# Reading a minibinder's interface with an MqsR toxin, swap by swap

The target is an MqsR family toxin from Caulobacteraceae, part of a type II toxin-antitoxin system.

Target sequence: MKSRLTHDLAAIKAAFATPATLHRTLVSARDAAALGMDAAAVVAVIQALRYPADFDKSATAHRNPRQWRDSYKPVVDRTTLYLKLDDEGKFLLTSFKEA

The binder is a helical protein of 80 residues.

Starting sequence: MEEVDKKEVEEMFEYMDFLADYIVNKVAKKMSDEEFEELDEEWEKAQRIRASGEYTYEDVKFVKEVIKLFEKVIKRYSKQ

The site on the toxin runs from a loop (A20 and L22 through T25) into a helix (L26, V27, A29, R30 and A33). Alongside lie strand residues D86 and L92 and loop residues E88 and K90.

The binder meets it mostly with helix 2. Its F36, L39 and W43, plus V24 from helix 1, gather around the toxin's L26. The binder's D40 and W43 hydrogen bond to the toxin's backbone, while E44, R48 and A51 reach L92, E88 and K90, respectively.

All structures and binding effects here are computed, and none has been tested experimentally. Each step starts from the best design so far and is compared with it.

## Step 1: A28→R

How is binding affected by A28→R? Negatively, the prediction says. The binder's A28, in helix 1, just grazes the toxin's R30, and with arginine there the model cannot place the binder reliably. A long, positive side chain probably sits badly beside another one, so A28 stays.

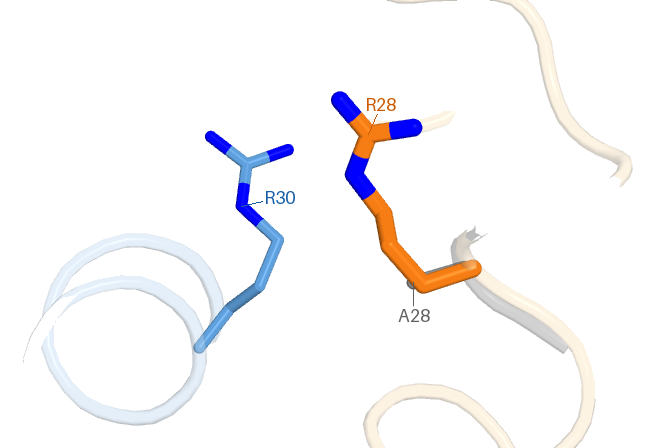
A28→R laid onto the earlier pose near the toxin's R30, with the old side chain gray, the new one orange and the target blue. Throughout, dashed lines are the polar contacts of just the one model drawn; the text counts only contacts that most of the models share.

## Step 2: R50→K

Does the R50→K variant bind more tightly or more loosely? More tightly, by prediction. The binder's R50, in helix 2, has no lasting contact with the toxin, whereas lysine rests against the toxin's H23. The charge is unchanged, so the slimmer side chain may simply fit this loop better. K50 is carried forward.

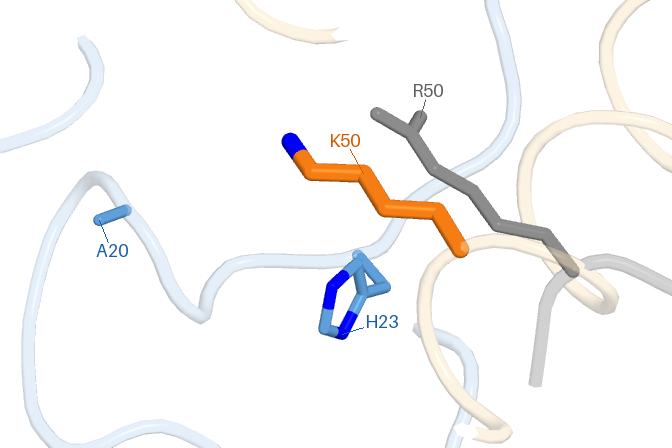
R50→K with the toxin's A20 and H23.

## Step 3: D40→E and Q47→D

Do D40→E and Q47→D affect binding? They seem to: predicted binding weakens sharply. The binder's D40 lies against the toxin's T25 and L26 and hydrogen bonds to the backbone of L26 and V27, while Q47 brushes H23, R24 and L92. The variant has no dependable docking position. Glutamate may overshoot those backbone groups, but either swap could be responsible, and both are dropped.

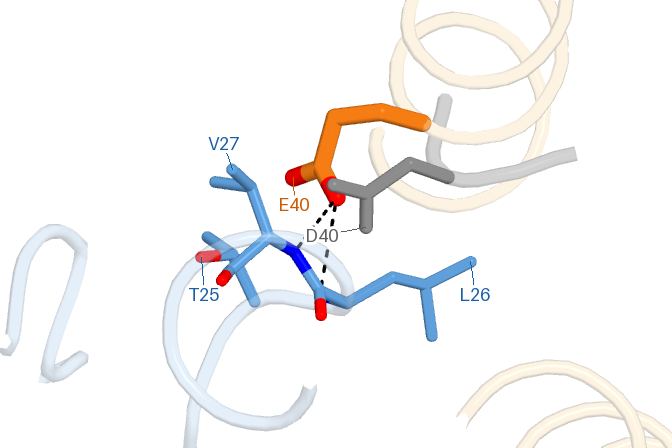
D40→E with the toxin's T25, L26 and V27.

## Step 4: E65→M

How does E65→M fare against the target? About equally, in the model. Position 65 is in the binder's helix 3, and neither glutamate nor methionine keeps in touch with the toxin, which probably explains the indifference. E65 stays.

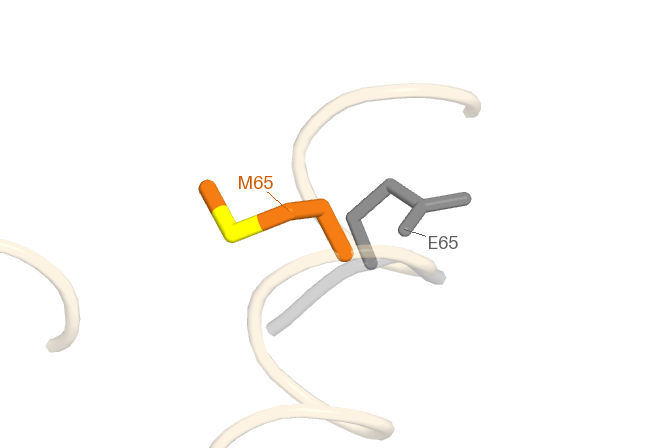
E65→M, with no target residue close enough to draw.

## Step 5: D40→L

Does D40→L reduce binding? Yes, the predicted drop is large. Leucine is roughly aspartate's size but has no side-chain oxygen to accept hydrogen bonds from the backbone of the toxin's L26 and V27. Leaving those groups without a partner is a likely reason the model finds no convincing complex. D40 is kept.

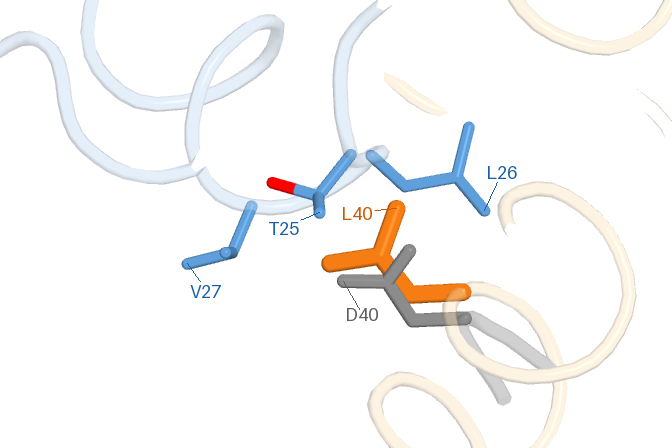
D40→L laid onto the earlier pose beside the toxin's T25, L26 and V27.

## Step 6: E44→D and R48→Y

Do E44→D and R48→Y make the binder stickier? No, it is predicted to be far less sticky. Beforehand, the binder's E44 touches the toxin's L92, and R48 forms salt bridges with D86 and E88 while leaning on L92. Afterward, the binder's placement is uncertain. Tyrosine cannot supply the positive charge this acidic patch seems to suit, though the aspartate may also contribute. Neither swap is kept.

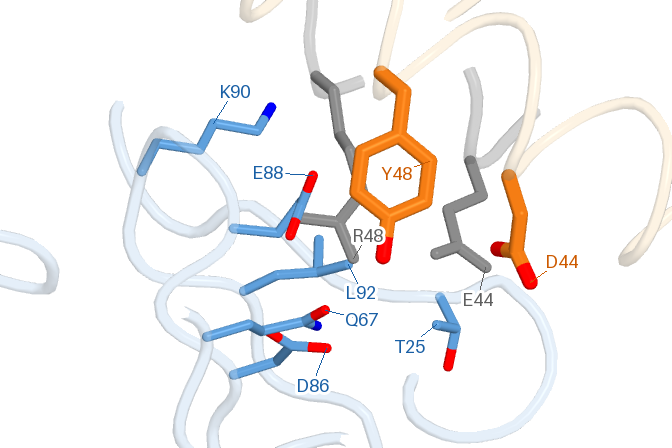
E44→D and R48→Y with toxin residues including D86, E88 and L92.

## Step 7: D40→N

What does D40→N do to binding? It weakens it, according to the model. Asparagine keeps the hydrogen bonds to the backbone of the toxin's L26 and V27, but its close contact moves from T25 to V27, and the binder's L39 loses touch with L26. A neutral amide may hold this spot a little differently from a charged carboxylate. D40 remains.

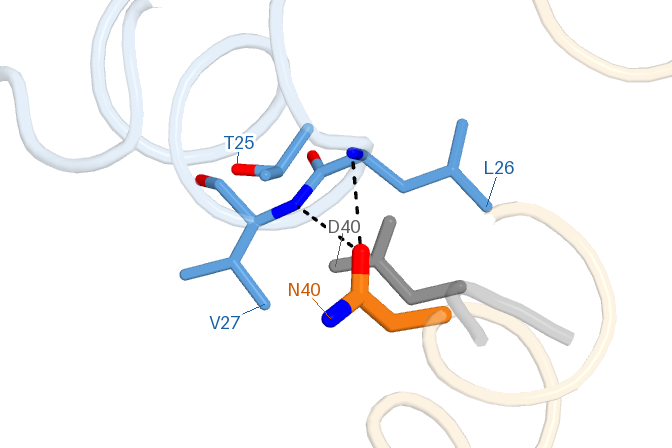
D40→N with the toxin's T25, L26 and V27.

## Step 8: D40→R

Is binding tighter or looser with D40→R? Much looser, the calculation suggests, and no trustworthy arrangement emerges. Aspartate is short and accepts hydrogen bonds from the toxin's backbone at L26 and V27. Arginine is a long, positive donor, so it probably mismatches in both size and chemistry. The swap is discarded.

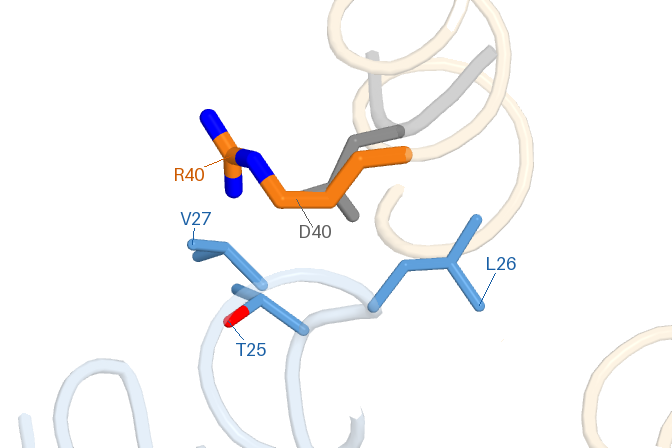
D40→R laid onto the earlier pose beside the toxin's T25, L26 and V27.

## Step 9: F36→H

Does F36→H change how the binder binds? It appears to: modeled binding falls steeply. The binder's F36, in helix 2, covers the toxin's L26, V27 and R30, and with histidine the complex no longer settles into a clear geometry. A smaller, more polar ring is presumably a poor cover for this greasy patch. F36 stays.

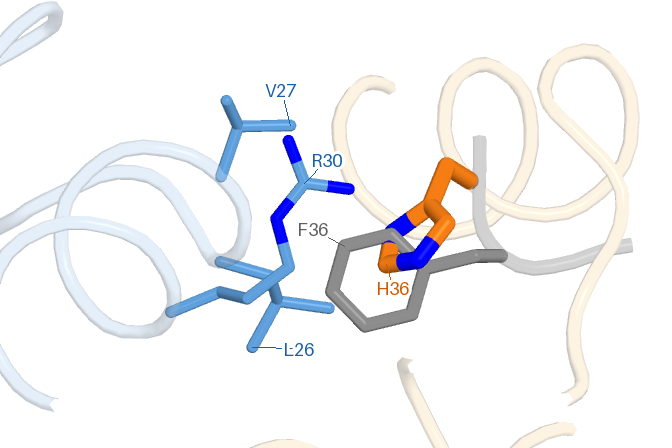
F36→H with the toxin's L26, V27 and R30.

## Step 10: D33→E and F70→L

How does the variant with D33→E and F70→L fare? Far better, by prediction. The binder's D33, in helix 2, has no regular partner on the toxin, but the longer glutamate forms a salt bridge with R30. In helix 3, F70 skims the toxin's L26, and leucine gives up that contact. The binder's Q47 also gains a hydrogen bond to the backbone of R24.

The gain could come from the new charge pair, from repacking around L70, or from both. The two swaps are carried forward together.

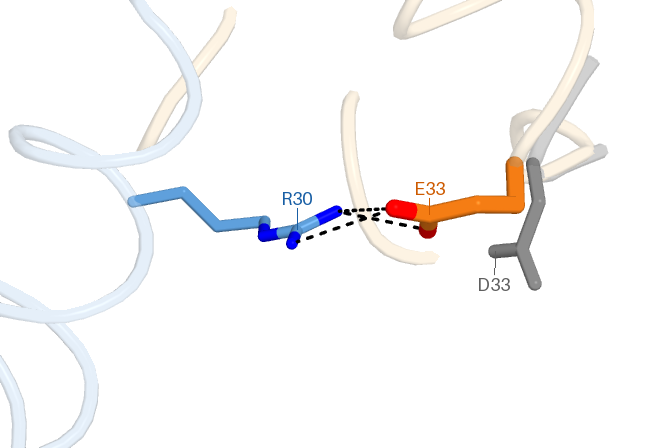
D33→E with the toxin's R30.

## Step 11: E44→T

Does E44→T reduce binding? No, it is expected to increase it. The binder's E44 lies against the toxin's T25 and L92, but also brings negative charge close to D86 and E88. Threonine only brushes T25 and L92, and the binder's V24 gains contact with L26. Relieving the charge repulsion plausibly outweighs the lost packing. T44 is carried forward.

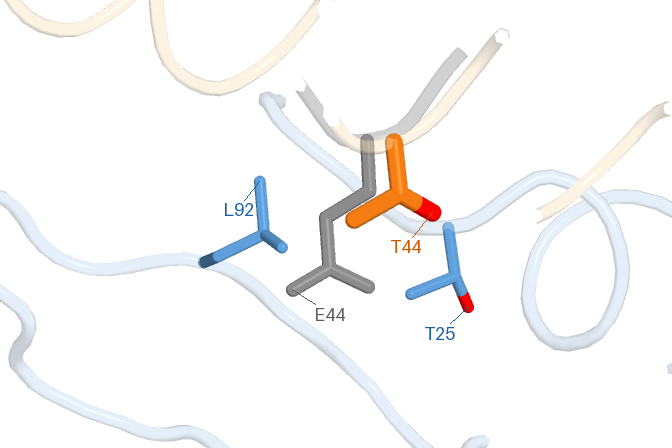
E44→T with the toxin's T25 and L92.

## Step 12: S52→T

Does S52→T make the binder stickier? No, it is about equally sticky in the model. At this helix 2 position, serine and threonine both make only glancing contact with the toxin's K90, so the extra methyl group seems to have little to do. S52 stays.

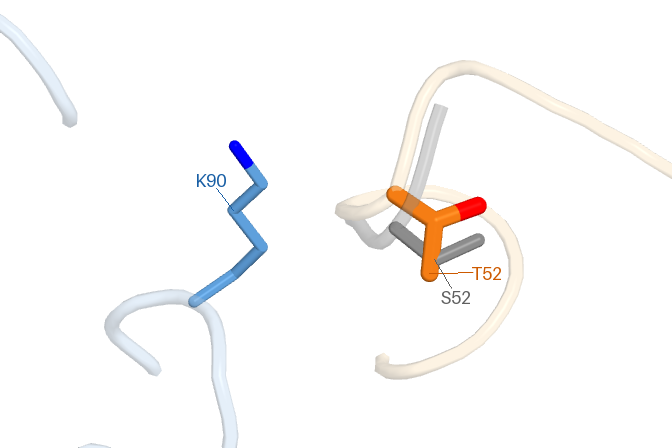
S52→T with the toxin's K90.

## Step 13: Q47→N

How does binding respond to Q47→N? Very negatively, by prediction. Like glutamine, asparagine hydrogen bonds to the backbone of the toxin's R24. Elsewhere, the binder's D40 gains contact with V27, V24 loses L26, and K50 loses a hydrogen bond it had been making to the backbone of A20. Perhaps the shorter side chain keeps its bond by pulling the binder out of position. Q47 is retained.

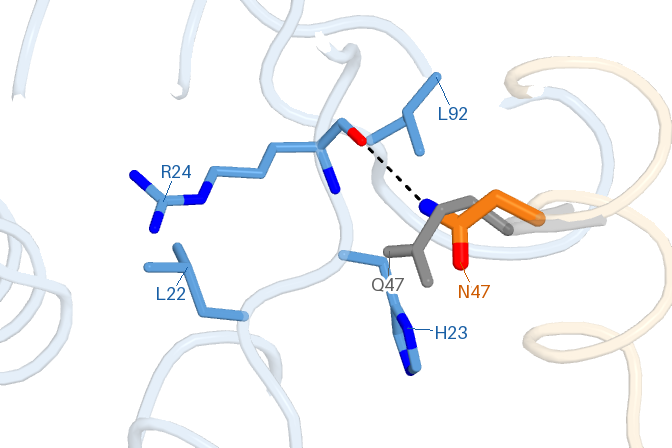
Q47→N with the toxin's L22, H23, R24 and L92.

## Step 14: Q47→E

Does Q47→E bind more tightly or more loosely? Neither; it is predicted to bind about as well. Glutamate gives up the backbone bond to the toxin's R24 and instead nestles against H23 and hydrogen bonds to it. Again the binder's D40 gains V27 and K50 loses its bond to A20, so those changes alone are unlikely to explain the asparagine result. Length may matter more here than charge. Q47 stays.

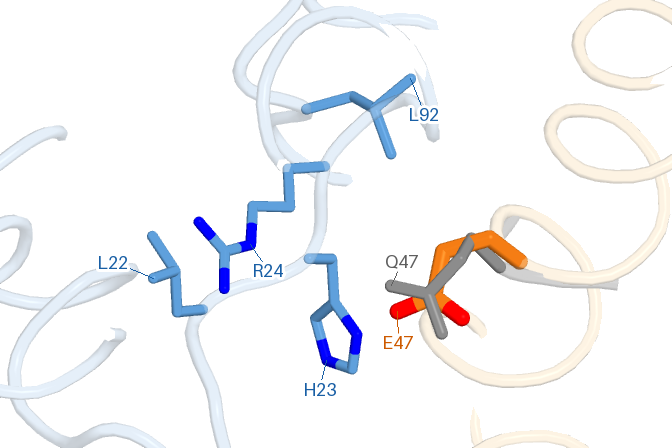
Q47→E with the toxin's L22, H23, R24 and L92.

## Step 15: D40→L and R48→T

Do D40→L and R48→T alter binding? Evidently: computed binding weakens greatly, and the model cannot settle on a complex. Leucine cannot make D40's bonds to the toxin's backbone at L26 and V27, and threonine cannot make R48's salt bridges with D86 and E88. D40→L was very costly by itself earlier, so this says little about position 48. Both swaps are dropped.

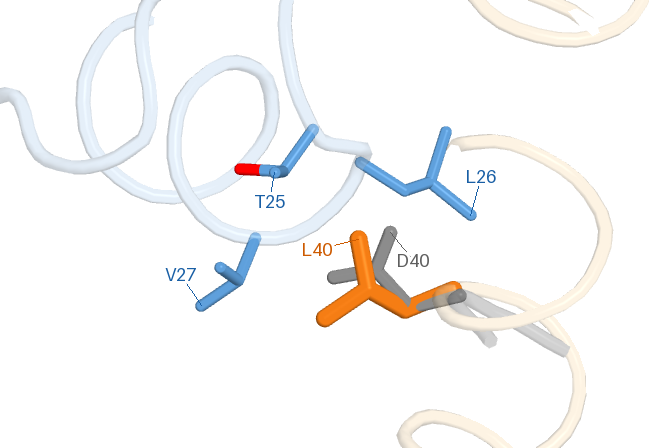
D40→L laid out beside the toxin's T25, L26 and V27.

## Step 16: E33→H

How does E33→H compare with the best design so far? It is predicted to fare about equally. The binder's salt bridge with the toxin's R30 disappears, and histidine finds no steady replacement. That bridge therefore looks dispensable, a reason not to credit it with the large gain in step 10. E33 stays.

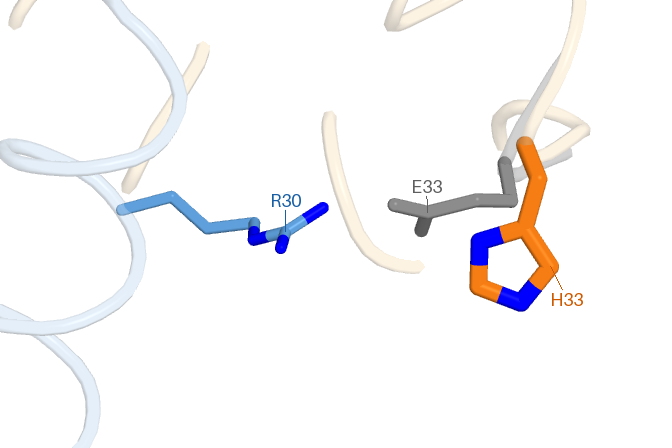
E33→H with the toxin's R30.

## Step 17: D40→N

Does D40→N reduce binding now that the binder carries E33, T44 and L70? No, predicted binding holds. As in step 7, asparagine keeps the backbone bonds to the toxin's L26 and V27 and trades contact with T25 for V27. This time the binder's L39 does not lose L26. The cost of this swap seems to depend on the rest of the binder. With no gain, D40 stays.

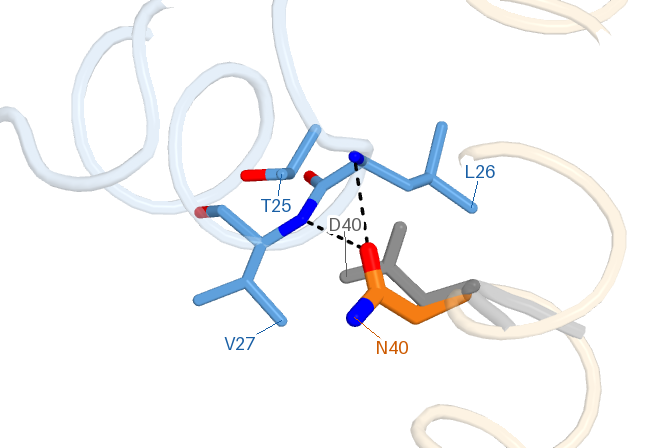
D40→N with the toxin's T25, L26 and V27.

## Step 18: A51→D

Does A51→D make the binder stickier? No, far less sticky, the model predicts. The binder's A51, in helix 2, sits against the toxin's H23 and K90. Aspartate keeps those contacts and adds hydrogen bonds to both, the one to K90 involving backbone. The binder's D40 also gains V27.

However, V24 loses the toxin's R30, and Q47 and K50 lose their bonds to the backbone of R24 and A20. A larger, charged side chain may win its local bonds by disturbing the wider fit. A51 is kept.

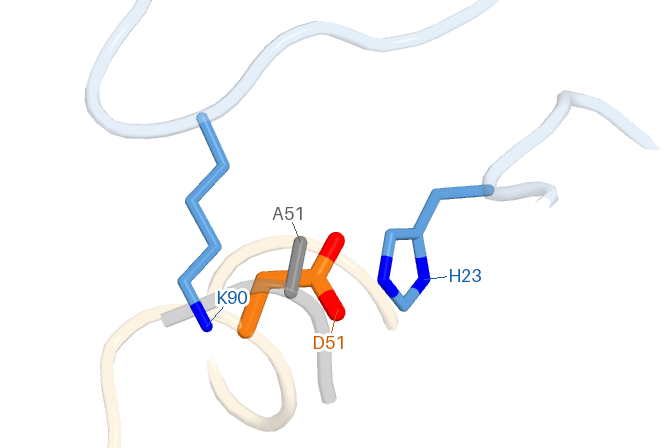
A51→D with the toxin's H23 and K90.

## The best design overall

The best design comes from step 11 and carries D33→E, E44→T, R50→K and F70→L. It is predicted to bind far better than the start, and its interface is modeled with confidence.

Final sequence: MEEVDKKEVEEMFEYMDFLADYIVNKVAKKMSEEEFEELDEEWTKAQRIKASGEYTYEDVKFVKEVIKLLEKVIKRYSKQ

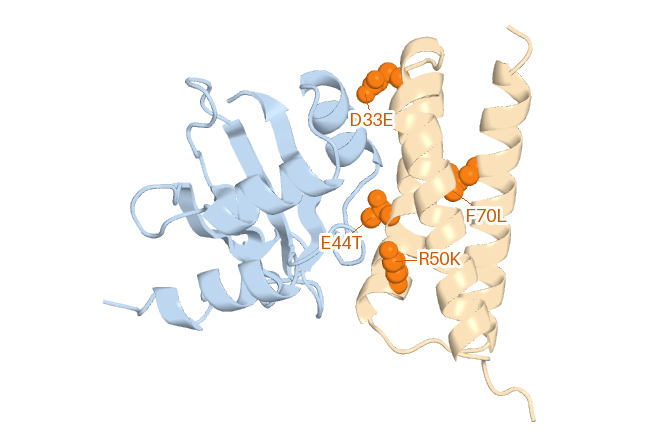
The final complex, with the target pale blue, the binder pale orange and side chains that differ from the start as orange spheres.

## What this target wants from a binder

The predictions favor a hydrophobic cover for the toxin's L26, made by the binder's V24, F36, L39 and W43. Only F36 was varied among these, and it prefers phenylalanine to histidine. Position 40 calls for a short hydrogen bond acceptor facing the backbone of L26 and V27. Aspartate is the safest choice, asparagine is tolerated in one setting, and leucine and arginine are strongly disfavored.

Near the toxin's acidic D86 and E88, the models favor neutral threonine over glutamate at binder position 44. Arginine at 48 pairs with both acids, though it was never swapped alone. Along the toxin's loop from A20 to R24, they favor lysine at binder position 50 and the reach of glutamine or glutamate at 47, with asparagine best avoided.

Small alanines look preferable at binder positions 28 and 51, where arginine and aspartate, respectively, lower predicted binding. E33 and L70 are favored as a pair, although histidine serves about as well at 33. Positions 52 and 65 appear indifferent to the swaps tried.